A nanobody against a PadR-family transcription regulator

A tyrosine on a strand is the only aromatic residue in this site on the target, a transcription regulator PadR N-terminal domain-containing protein. The rest of the site mixes leucines with polar loops and helices bearing charged side chains.

Target sequence: MSETASTDGFEGEQERERLHVATQDTRFVLLQNILGHPSQLPSMKELAYVNPSKSEGTIYQHLERLVEAGIVATYMLPSDRRKRDLPYKFYGLSDEGQAFLDRHGLLRAEETLRAVYERVEKNEQIKRFERAPRPQ

Starting nanobody: EVQLVESGGGLVQPGRSLTLSCAASGFTFSGYRMGWYRQAPGKQRELVAAISDTYIFYIDSVRGRFTISRDNAKNSIYLQMNSLRPEDTALYYCARSLTDGKPGGRFKYWGQGTQVTVSS

Here is the predicted structure of the unmutated complex.
Amino acid sequence: MSETASTDGFEGEQERERLHVATQDTRFVLLQNILGHPSQLPSMKELAYVNPSKSEGTIYQHLERLVEAGIVATYMLPSDRRKRDLPYKFYGLSDEGQAFLDRHGLLRAEETLRAVYERVEKNEQIKRFERAPRPQ
Amino acid sequence: EVQLVESGGGLVQPGRSLTLSCAASGFTFSGYRMGWYRQAPGKQRELVAAISDTYIFYIDSVRGRFTISRDNAKNSIYLQMNSLRPEDTALYYCARSLTDGKPGGRFKYWGQGTQVTVSS
């Protein structure tokens, strides 16, 4: 019996697309970096810093692909909490992204990811960004 | 110390309803993102629903049937489960986000769970 296009078929295509987006080498590393970050809400500068073989523009493009796929979301500090020289836009898992990783058993070793991230030698700017306030 | 205590599970027939509760203590409850997870035997634990001060999330398989809510005065969240199906059978866990007041992070703190069994 042939199957017509349906909501189930559309959802399967969406899920396959999420897998393709999430498992591309650079984007999978970015997901590991997000989960390993102490707040799990790194800024773009922090993510670029821990990926020095890629330009900031390349990191941004990959983050936007993850956002477009609904795996990652951006979170903003309210304007009254922003401080000069500190980031105010952060990247973290969306709830759909959490559900996606759970369904596929991906990136479950969060303590290992945290330990790997903590071992990266960071300059003073990045240490400040790591400690900076996150949205609530 | 963070404590999450689930209750309200039980055995029900397909199509019936059940309300789960989670009582929280050991942290400032308001402002934290809270969620319900479930784990069926032999399967991965999966997020079912989440609630923050600004939004509510459901996975597709429960949208329209389950309702998450919170009562900050009682330090509690609830999951109203309507039109229950056998595939909803699982151990249901209450969860709190890793970071205080922050969106986006993974859920880290878990209760012991309450069993929901849907069978005819």
């Amino acid at each position: 019996m042939s199957e017509t296009a349906s909501t189930d078929g559309f959802e399967g295509e969406q899920e396959r697309e999420r897998l393709h987006v999430a498992t591309q080498d650079t984007r999978f590393v970015l997901l590991q970096n997000i989960l390993g970050h102490p707040s799990q809400l790194p800024s773009m500068k922090e993510l670029a810093y821990v990926n020095p073989s890629k330009s900031e523009g390349t990191i941004y493009q990959h983050l936007e692909r993850l956002v477009e796929a609904g795996i990652v979301a951006t979170y903003m500090l309210p304007s009254d909490r922003r401080k000069r020289d500190l980031p105010y836009k952060f990247y973290g898992l969306s709830d759909e992204g959490q559900a996606f990783l759970d369904r596929h058993g991906l990136l479950r070793a969060e303590e290992t990811l945290r330990a790997v991230y903590e071992r990266v030698e960071k300059n003073e700017q990045i240490k400040r960004f790591e400690r900076a306030p996150r949205p609530q | 110390e963070v404590q999450l205590v689930e209750s309200g599970g039980g055995l029900v027939q397909p199509g019936r309803s059940l309300t789960l509760s989670c009582a929280a203590s050991g942290f400032t409850f308001s402002g934290y993102r809270m969620g319900w997870y479930r784990q069926a035997p032999g399967k991965q634990r999966e997020l079912v629903a989440a609630i923050s001060d600004t939004y509510i999330f459901y996975i597709d398989s429960v949208r329209g049937r389950f309702t998450i809510s919170r009562d900050n005065a009682k330090n509690s969240i609830y999951l109203q489960m309507n039109s229950l199906r056998p595939e909803d059978t699982a151990l249901y866990y209450c969860a709190r986000s890793l970071t205080d007041g922050k969106p986006g992070g993974r859920f880290k703190y878990w209760g012991q769970g309450t069993q929901v069994t849907v069978s005819s």

All structures and binding outcomes here are computed predictions, not measurements. Numbering runs sequentially along each chain, without an antibody scheme, and residues belong to the nanobody unless marked as the target's. Each variant is made from the best design so far, the parent.

At the start, R33 in CDR1 and Y55 and F57 in CDR2 gather around target D95. CDR3 stretches from target Y75 and L41 across to target D102, E110 and E111.

1. With L98Y and P103V in CDR3, predicted affinity increases. L98 only grazes target Q40, while the longer tyrosine also brushes target E111. V103 keeps the proline's packing against target Y75 but gives up target L41. These modest changes do not clearly explain the gain, and neither mutation is isolated. Both are carried forward.

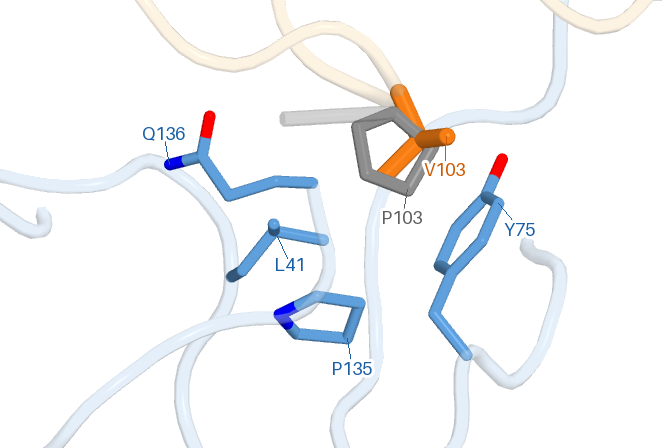
P103V, with the old side chain gray, the new one orange, and target L41, Y75, P135 and Q136 blue. Each close-up shows one of several predicted models, with close polar atoms joined by dashes; the text counts only contacts that most of the models share.

2. The CDR3 pair Y98V and G104N scores far below the parent. In the parent, Y98 lightly touches target Q40 and E111, and G104 lies beside target L41, Y75 and L93. The variant cannot be placed reliably, so its contacts are unknown. Valine shortens the reach at 98, and asparagine may crowd a spot suited to glycine.

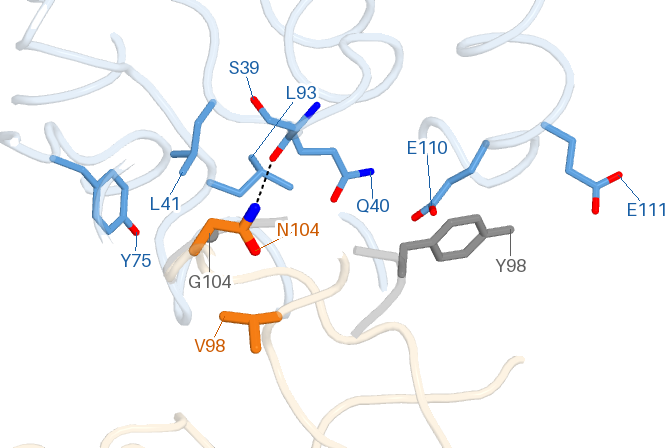
G104N and Y98V, with target Q40, L41, Y75, L93 and E111.

3. Y55I and F57R, both in CDR2, have a strongly negative predicted effect. Y55 hydrogen-bonds to target D95, and F57 rests against target D95, E96 and A99. Arginine might seem a natural partner for those acids, yet no dependable pose emerges. The rings may offer this helix a flat packing surface that added charge cannot replace.

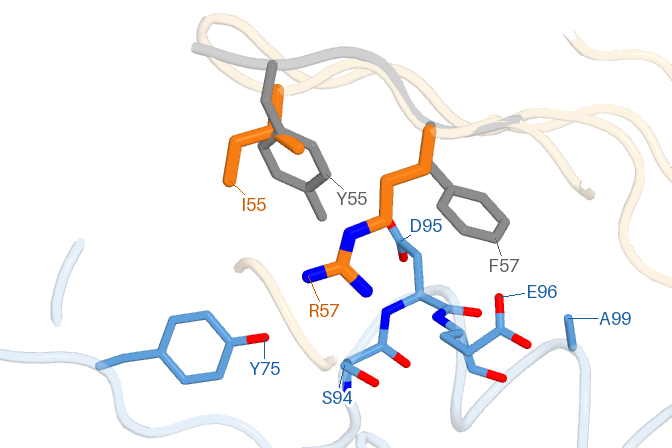
F57R and Y55I laid onto the parent's pose, near target D95, E96 and A99.

4. The variant carrying T54D in CDR2 and G101N in CDR3 is expected to be a stronger binder. Position 54 makes no lasting contact before or after. G101 merely skims target Q136, whereas N101 hydrogen-bonds to the backbone of target S39 and leans on target L41. A short amide suits an exposed loop backbone, making G101N the likelier contributor. This variant becomes the parent.

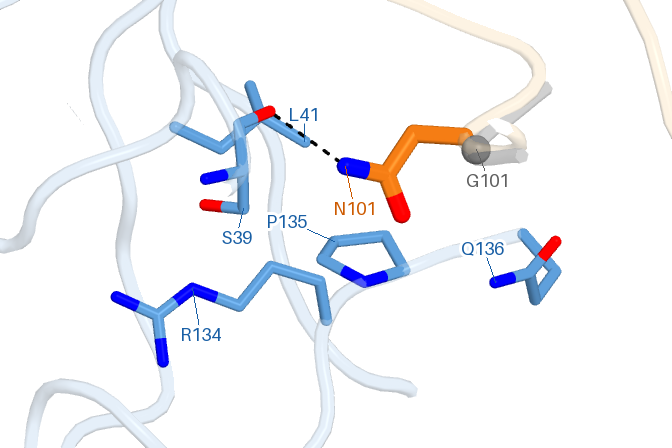
G101N, with target S39, L41 and Q136.

5. Predicted affinity decreases sharply with R106Q and F107T in CDR3. R106 forms salt bridges with target D102 and E110, hydrogen-bonds to target Q98 and the backbone of target L106 and L107, and lies along target L35 and L101. F107 covers target Q98. Afterwards, Q106 only grazes target P38 and R114, and T107 brushes target Q40. The nanobody shifts, and framework Y37 loses target D102, which suggests that an anchor has gone.

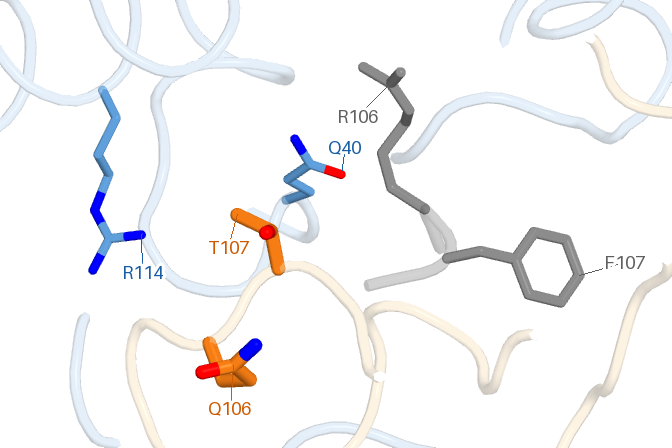
R106Q and F107T near target Q40 and R114, with the parent laid onto the new pose.

6. Combining T99D and V103Y in CDR3 gives a variant that scores far below the parent. T99 sits against target S39 and Q40, and V103 against target Y75. There is no trustworthy model of the new contacts. A charge beside that neutral loop could be costly, as could a bulky ring in valine's place.

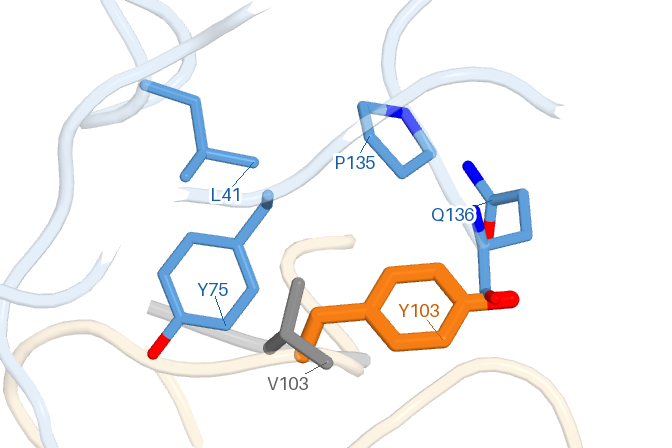
V103Y laid onto the parent's pose, among target L41, Y75, P135 and Q136.

7. For S97T, D100P and K108A, all in CDR3, the predicted effect is positive. None of the new residues holds a steady contact. K108 gives up its salt bridge to target E111, and D100 its faint touch on target Q136, so the contacts do not explain the gain. Proline and threonine may help hold the loop in shape. All three mutations pass into the new parent.

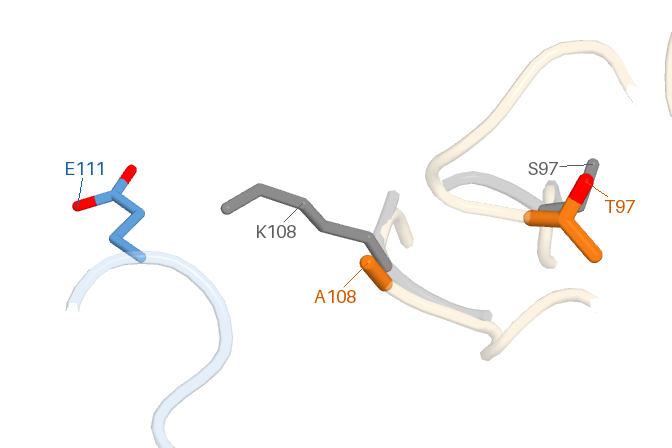
K108A and S97T, with target E111.

8. With Y98W and G104E in CDR3, the nanobody is expected to be a much weaker binder. In the current parent, Y98 packs against target Q40 and R114, and G104 makes a backbone-to-backbone hydrogen bond with target L93. The variant finds no convincing placement. Such a close approach to a strand probably leaves little room for glutamate, although tryptophan's bulk may also matter.

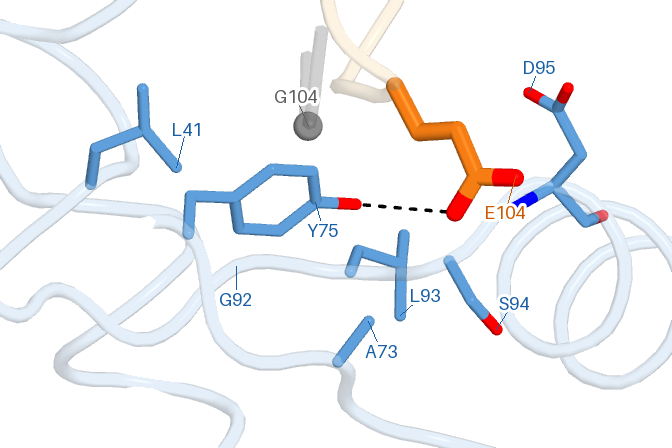
G104E, with target L41, Y75, G92 and L93.

9. A50P in CDR2, together with Y98F and R106G in CDR3, greatly decreases predicted affinity. A50 scarcely reaches target D95, and phenylalanine removes only the hydroxyl of Y98. Glycine, however, deletes the whole side chain that bridges target D102 and E110. That loss is a plausible cause, but proline could also distort its strand, and the pose is too uncertain to say.

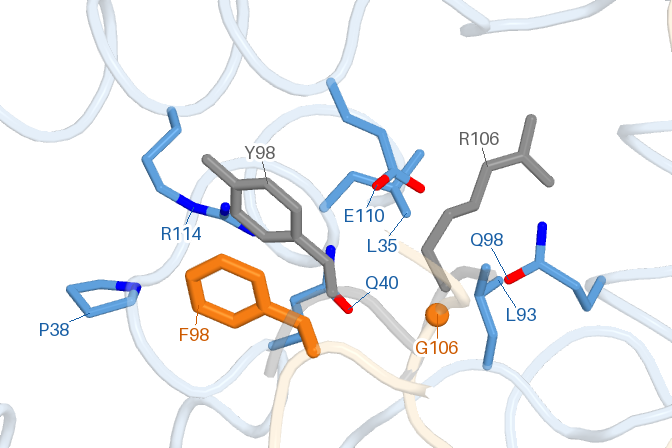
R106G and Y98F, with target L35, Q40, Q98, E110 and R114.

10. D54S in CDR2 with the CDR3 reversion Y98L scores below the parent. Position 54 again has no stable partner. Leucine retains packing on target R114 but loses target Q40. This suggests that a broad ring spans those long polar side chains better, though an indirect effect of D54S remains possible.

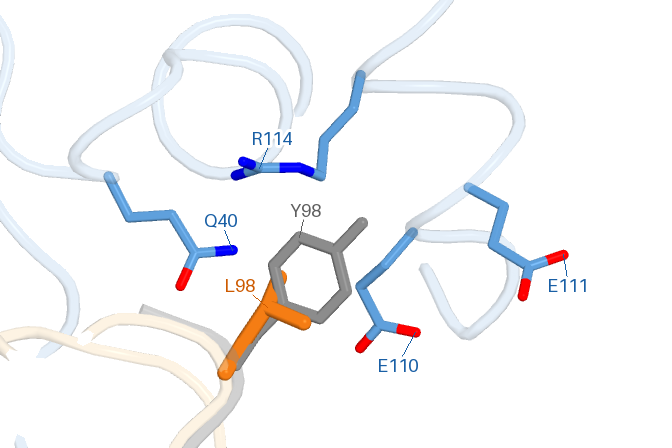
Y98L, with target Q40, E110, E111 and R114.

11. The predicted effect of V103I and R106N in CDR3 is strongly negative. I103 keeps target Y75, adds a backbone hydrogen bond to it and reaches target P135. N106 still meets target L35, Q40, Q98 and E110, but it is short and neutral, and the salt bridges disappear. G104 also loses its bond to target L93. The additions at 103 apparently cannot offset these losses.

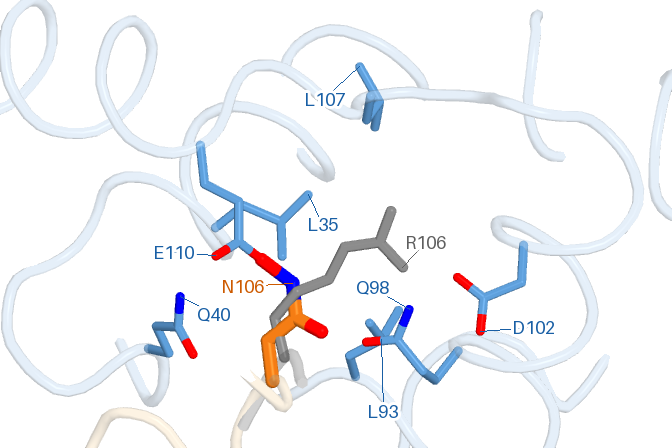
R106N, with target L35, Q40, Q98, D102 and E110.

12. Introducing T99L and G104L into CDR3 decreases predicted affinity steeply. L99 keeps target S39 but lets go of target Q40. L104 packs against target L41, A73 and G92, but the backbone bond to target L93 is gone, and N101 detaches from target S39 and L41. The extra hydrophobic bulk seems to unseat the loop.

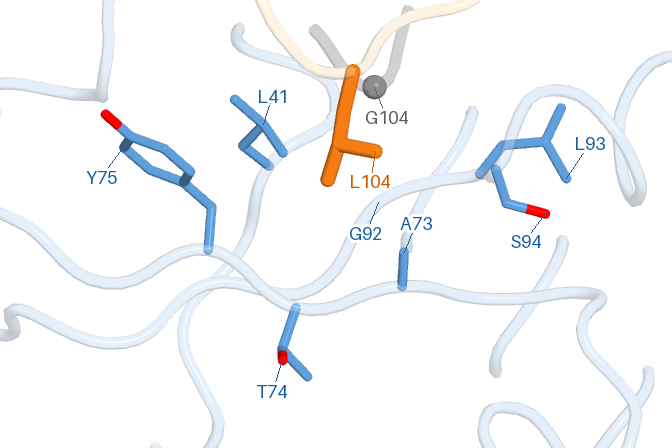
G104L, with target L41, A73, G92 and L93.

13. A50V and F57H in CDR2 are expected to make a far weaker binder. Valine presses on target D95, which alanine hardly reaches, while histidine keeps target D95 but loses target E96. Over in CDR3, the bond from G104 to target L93 also disappears. Small changes in CDR2 may therefore alter how the neighbouring loop sits.

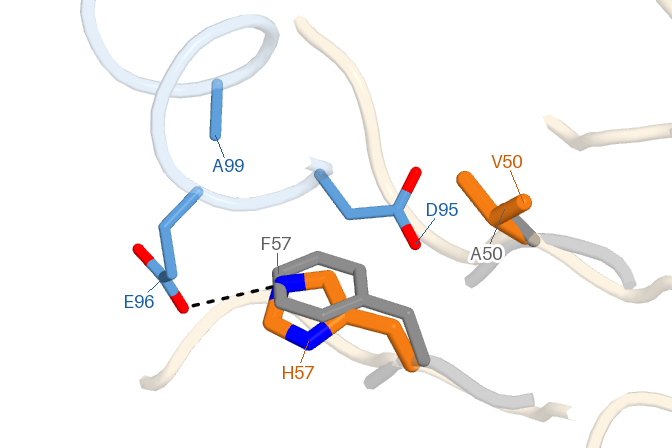
F57H and A50V, with target D95, E96 and A99.

14. Y98L and V103P restore two starting CDR3 residues, and the variant scores far below the parent. L98 only skims target Q40 and R114. P103 still meets target Y75 and adds target Q136, but N101 loses target S39 and L41, and T99 loses target Q40. The drop exceeds that of variant 10, which shares Y98L, hinting that proline constrains this stretch unfavorably.

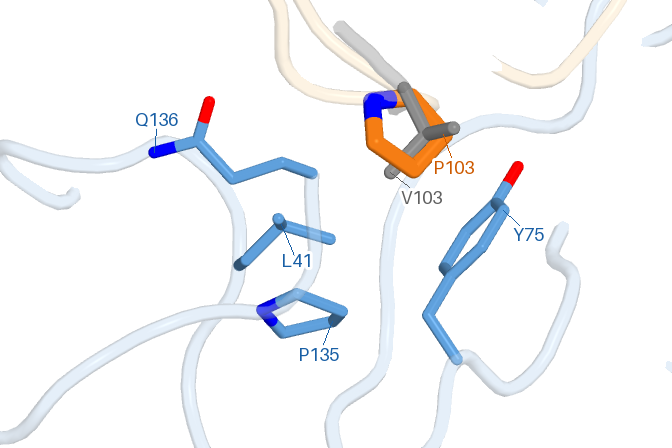
V103P, with target L41, Y75, P135 and Q136.

15. F57L in CDR2 and G104T in CDR3 have a large negative predicted effect. Leucine, like histidine before it, holds target D95 without reaching target E96. T104 packs against target L41 and Y75 and hydrogen-bonds to the backbone of target L93, replacing glycine's main-chain pairing. Either the lost ring or the altered approach to the strand could be responsible.

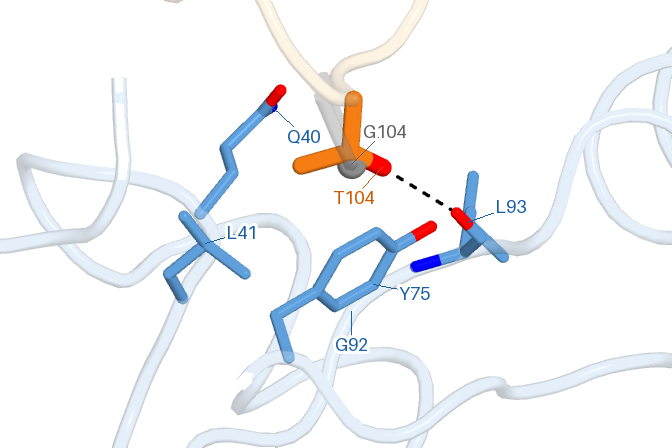
G104T, with target L41, Y75 and L93.

16. When Y98F is paired with R106N in CDR3, predicted affinity decreases greatly. F98 keeps target Q40 and R114 and adds target E110 and E111. N106 hydrogen-bonds to target Q40 and E110 but no longer reaches target D102, and G104 loses target L93. As in variant 11, neutral hydrogen bonds appear a poor substitute for arginine's charge and length.

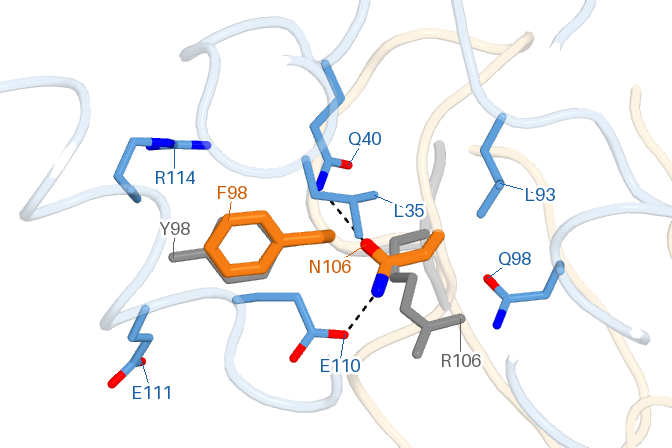
R106N and Y98F, with target L35, Q40, E110, E111 and R114.

17. The CDR3 mutations V103L and G105P give a variant expected to be a weaker binder. Leucine preserves the packing on target Y75. G105 lightly touches target Q40 and Q98, whereas P105 gains a backbone hydrogen bond to the latter. Meanwhile, T99 leaves target S39 and Q40, and N101 switches its hydrogen bond from target S39 to target P135. The rearrangement seems to cost more than it gains.

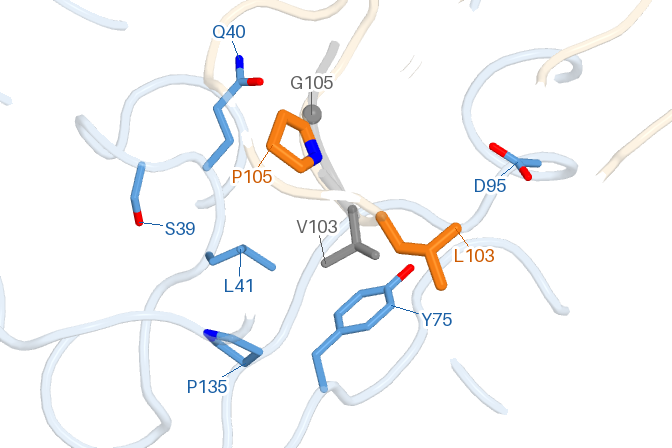
V103L and G105P, with target S39, Q40, Y75 and P135.

The best design is variant 7, which carries T54D, S97T, L98Y, D100P, G101N, P103V and K108A. It scores far above the starting nanobody, with moderate confidence in its modelled interface.

Final sequence: EVQLVESGGGLVQPGRSLTLSCAASGFTFSGYRMGWYRQAPGKQRELVAAISDDYIFYIDSVRGRFTISRDNAKNSIYLQMNSLRPEDTALYYCARTYTPNKVGGRFAYWGQGTQVTVSS

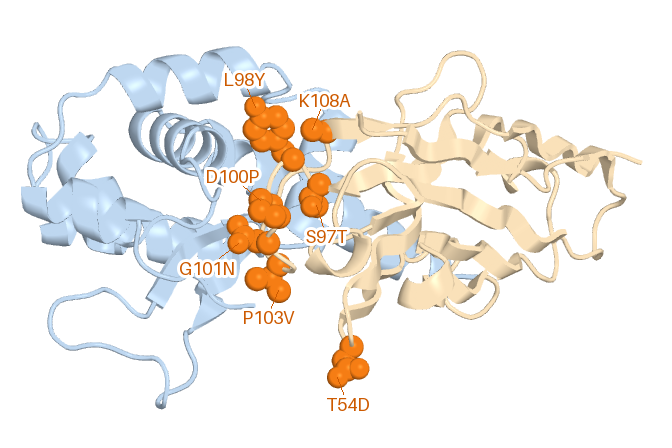
The final complex, with the target pale blue, the nanobody pale orange and side chains that differ from the start as orange spheres.

Because every variant combines mutations, the preferences at individual positions are inferences. The predictions favor an interface centred on CDR3, with a long, positive arginine at 106 bridging target D102 and E110, and glycine at 104 pairing with the backbone of target L93. Around these, they favor a compact valine at 103 against target Y75, a tyrosine ring at 98 across target Q40 and R114, and small, neutral polar residues, T99 and N101, along the target loop from S39 to L41.

Outside CDR3, the favored design keeps the F57 ring over target D95 and E96, R33 paired with target D95, and framework Y37 hydrogen-bonded to target D102. The salt bridge from position 108 appears dispensable. The predictions argue against shortening or neutralizing 106, adding a side chain at 104, replacing the CDR2 aromatics, or gaining local contacts at the expense of those that seat the rest of CDR3.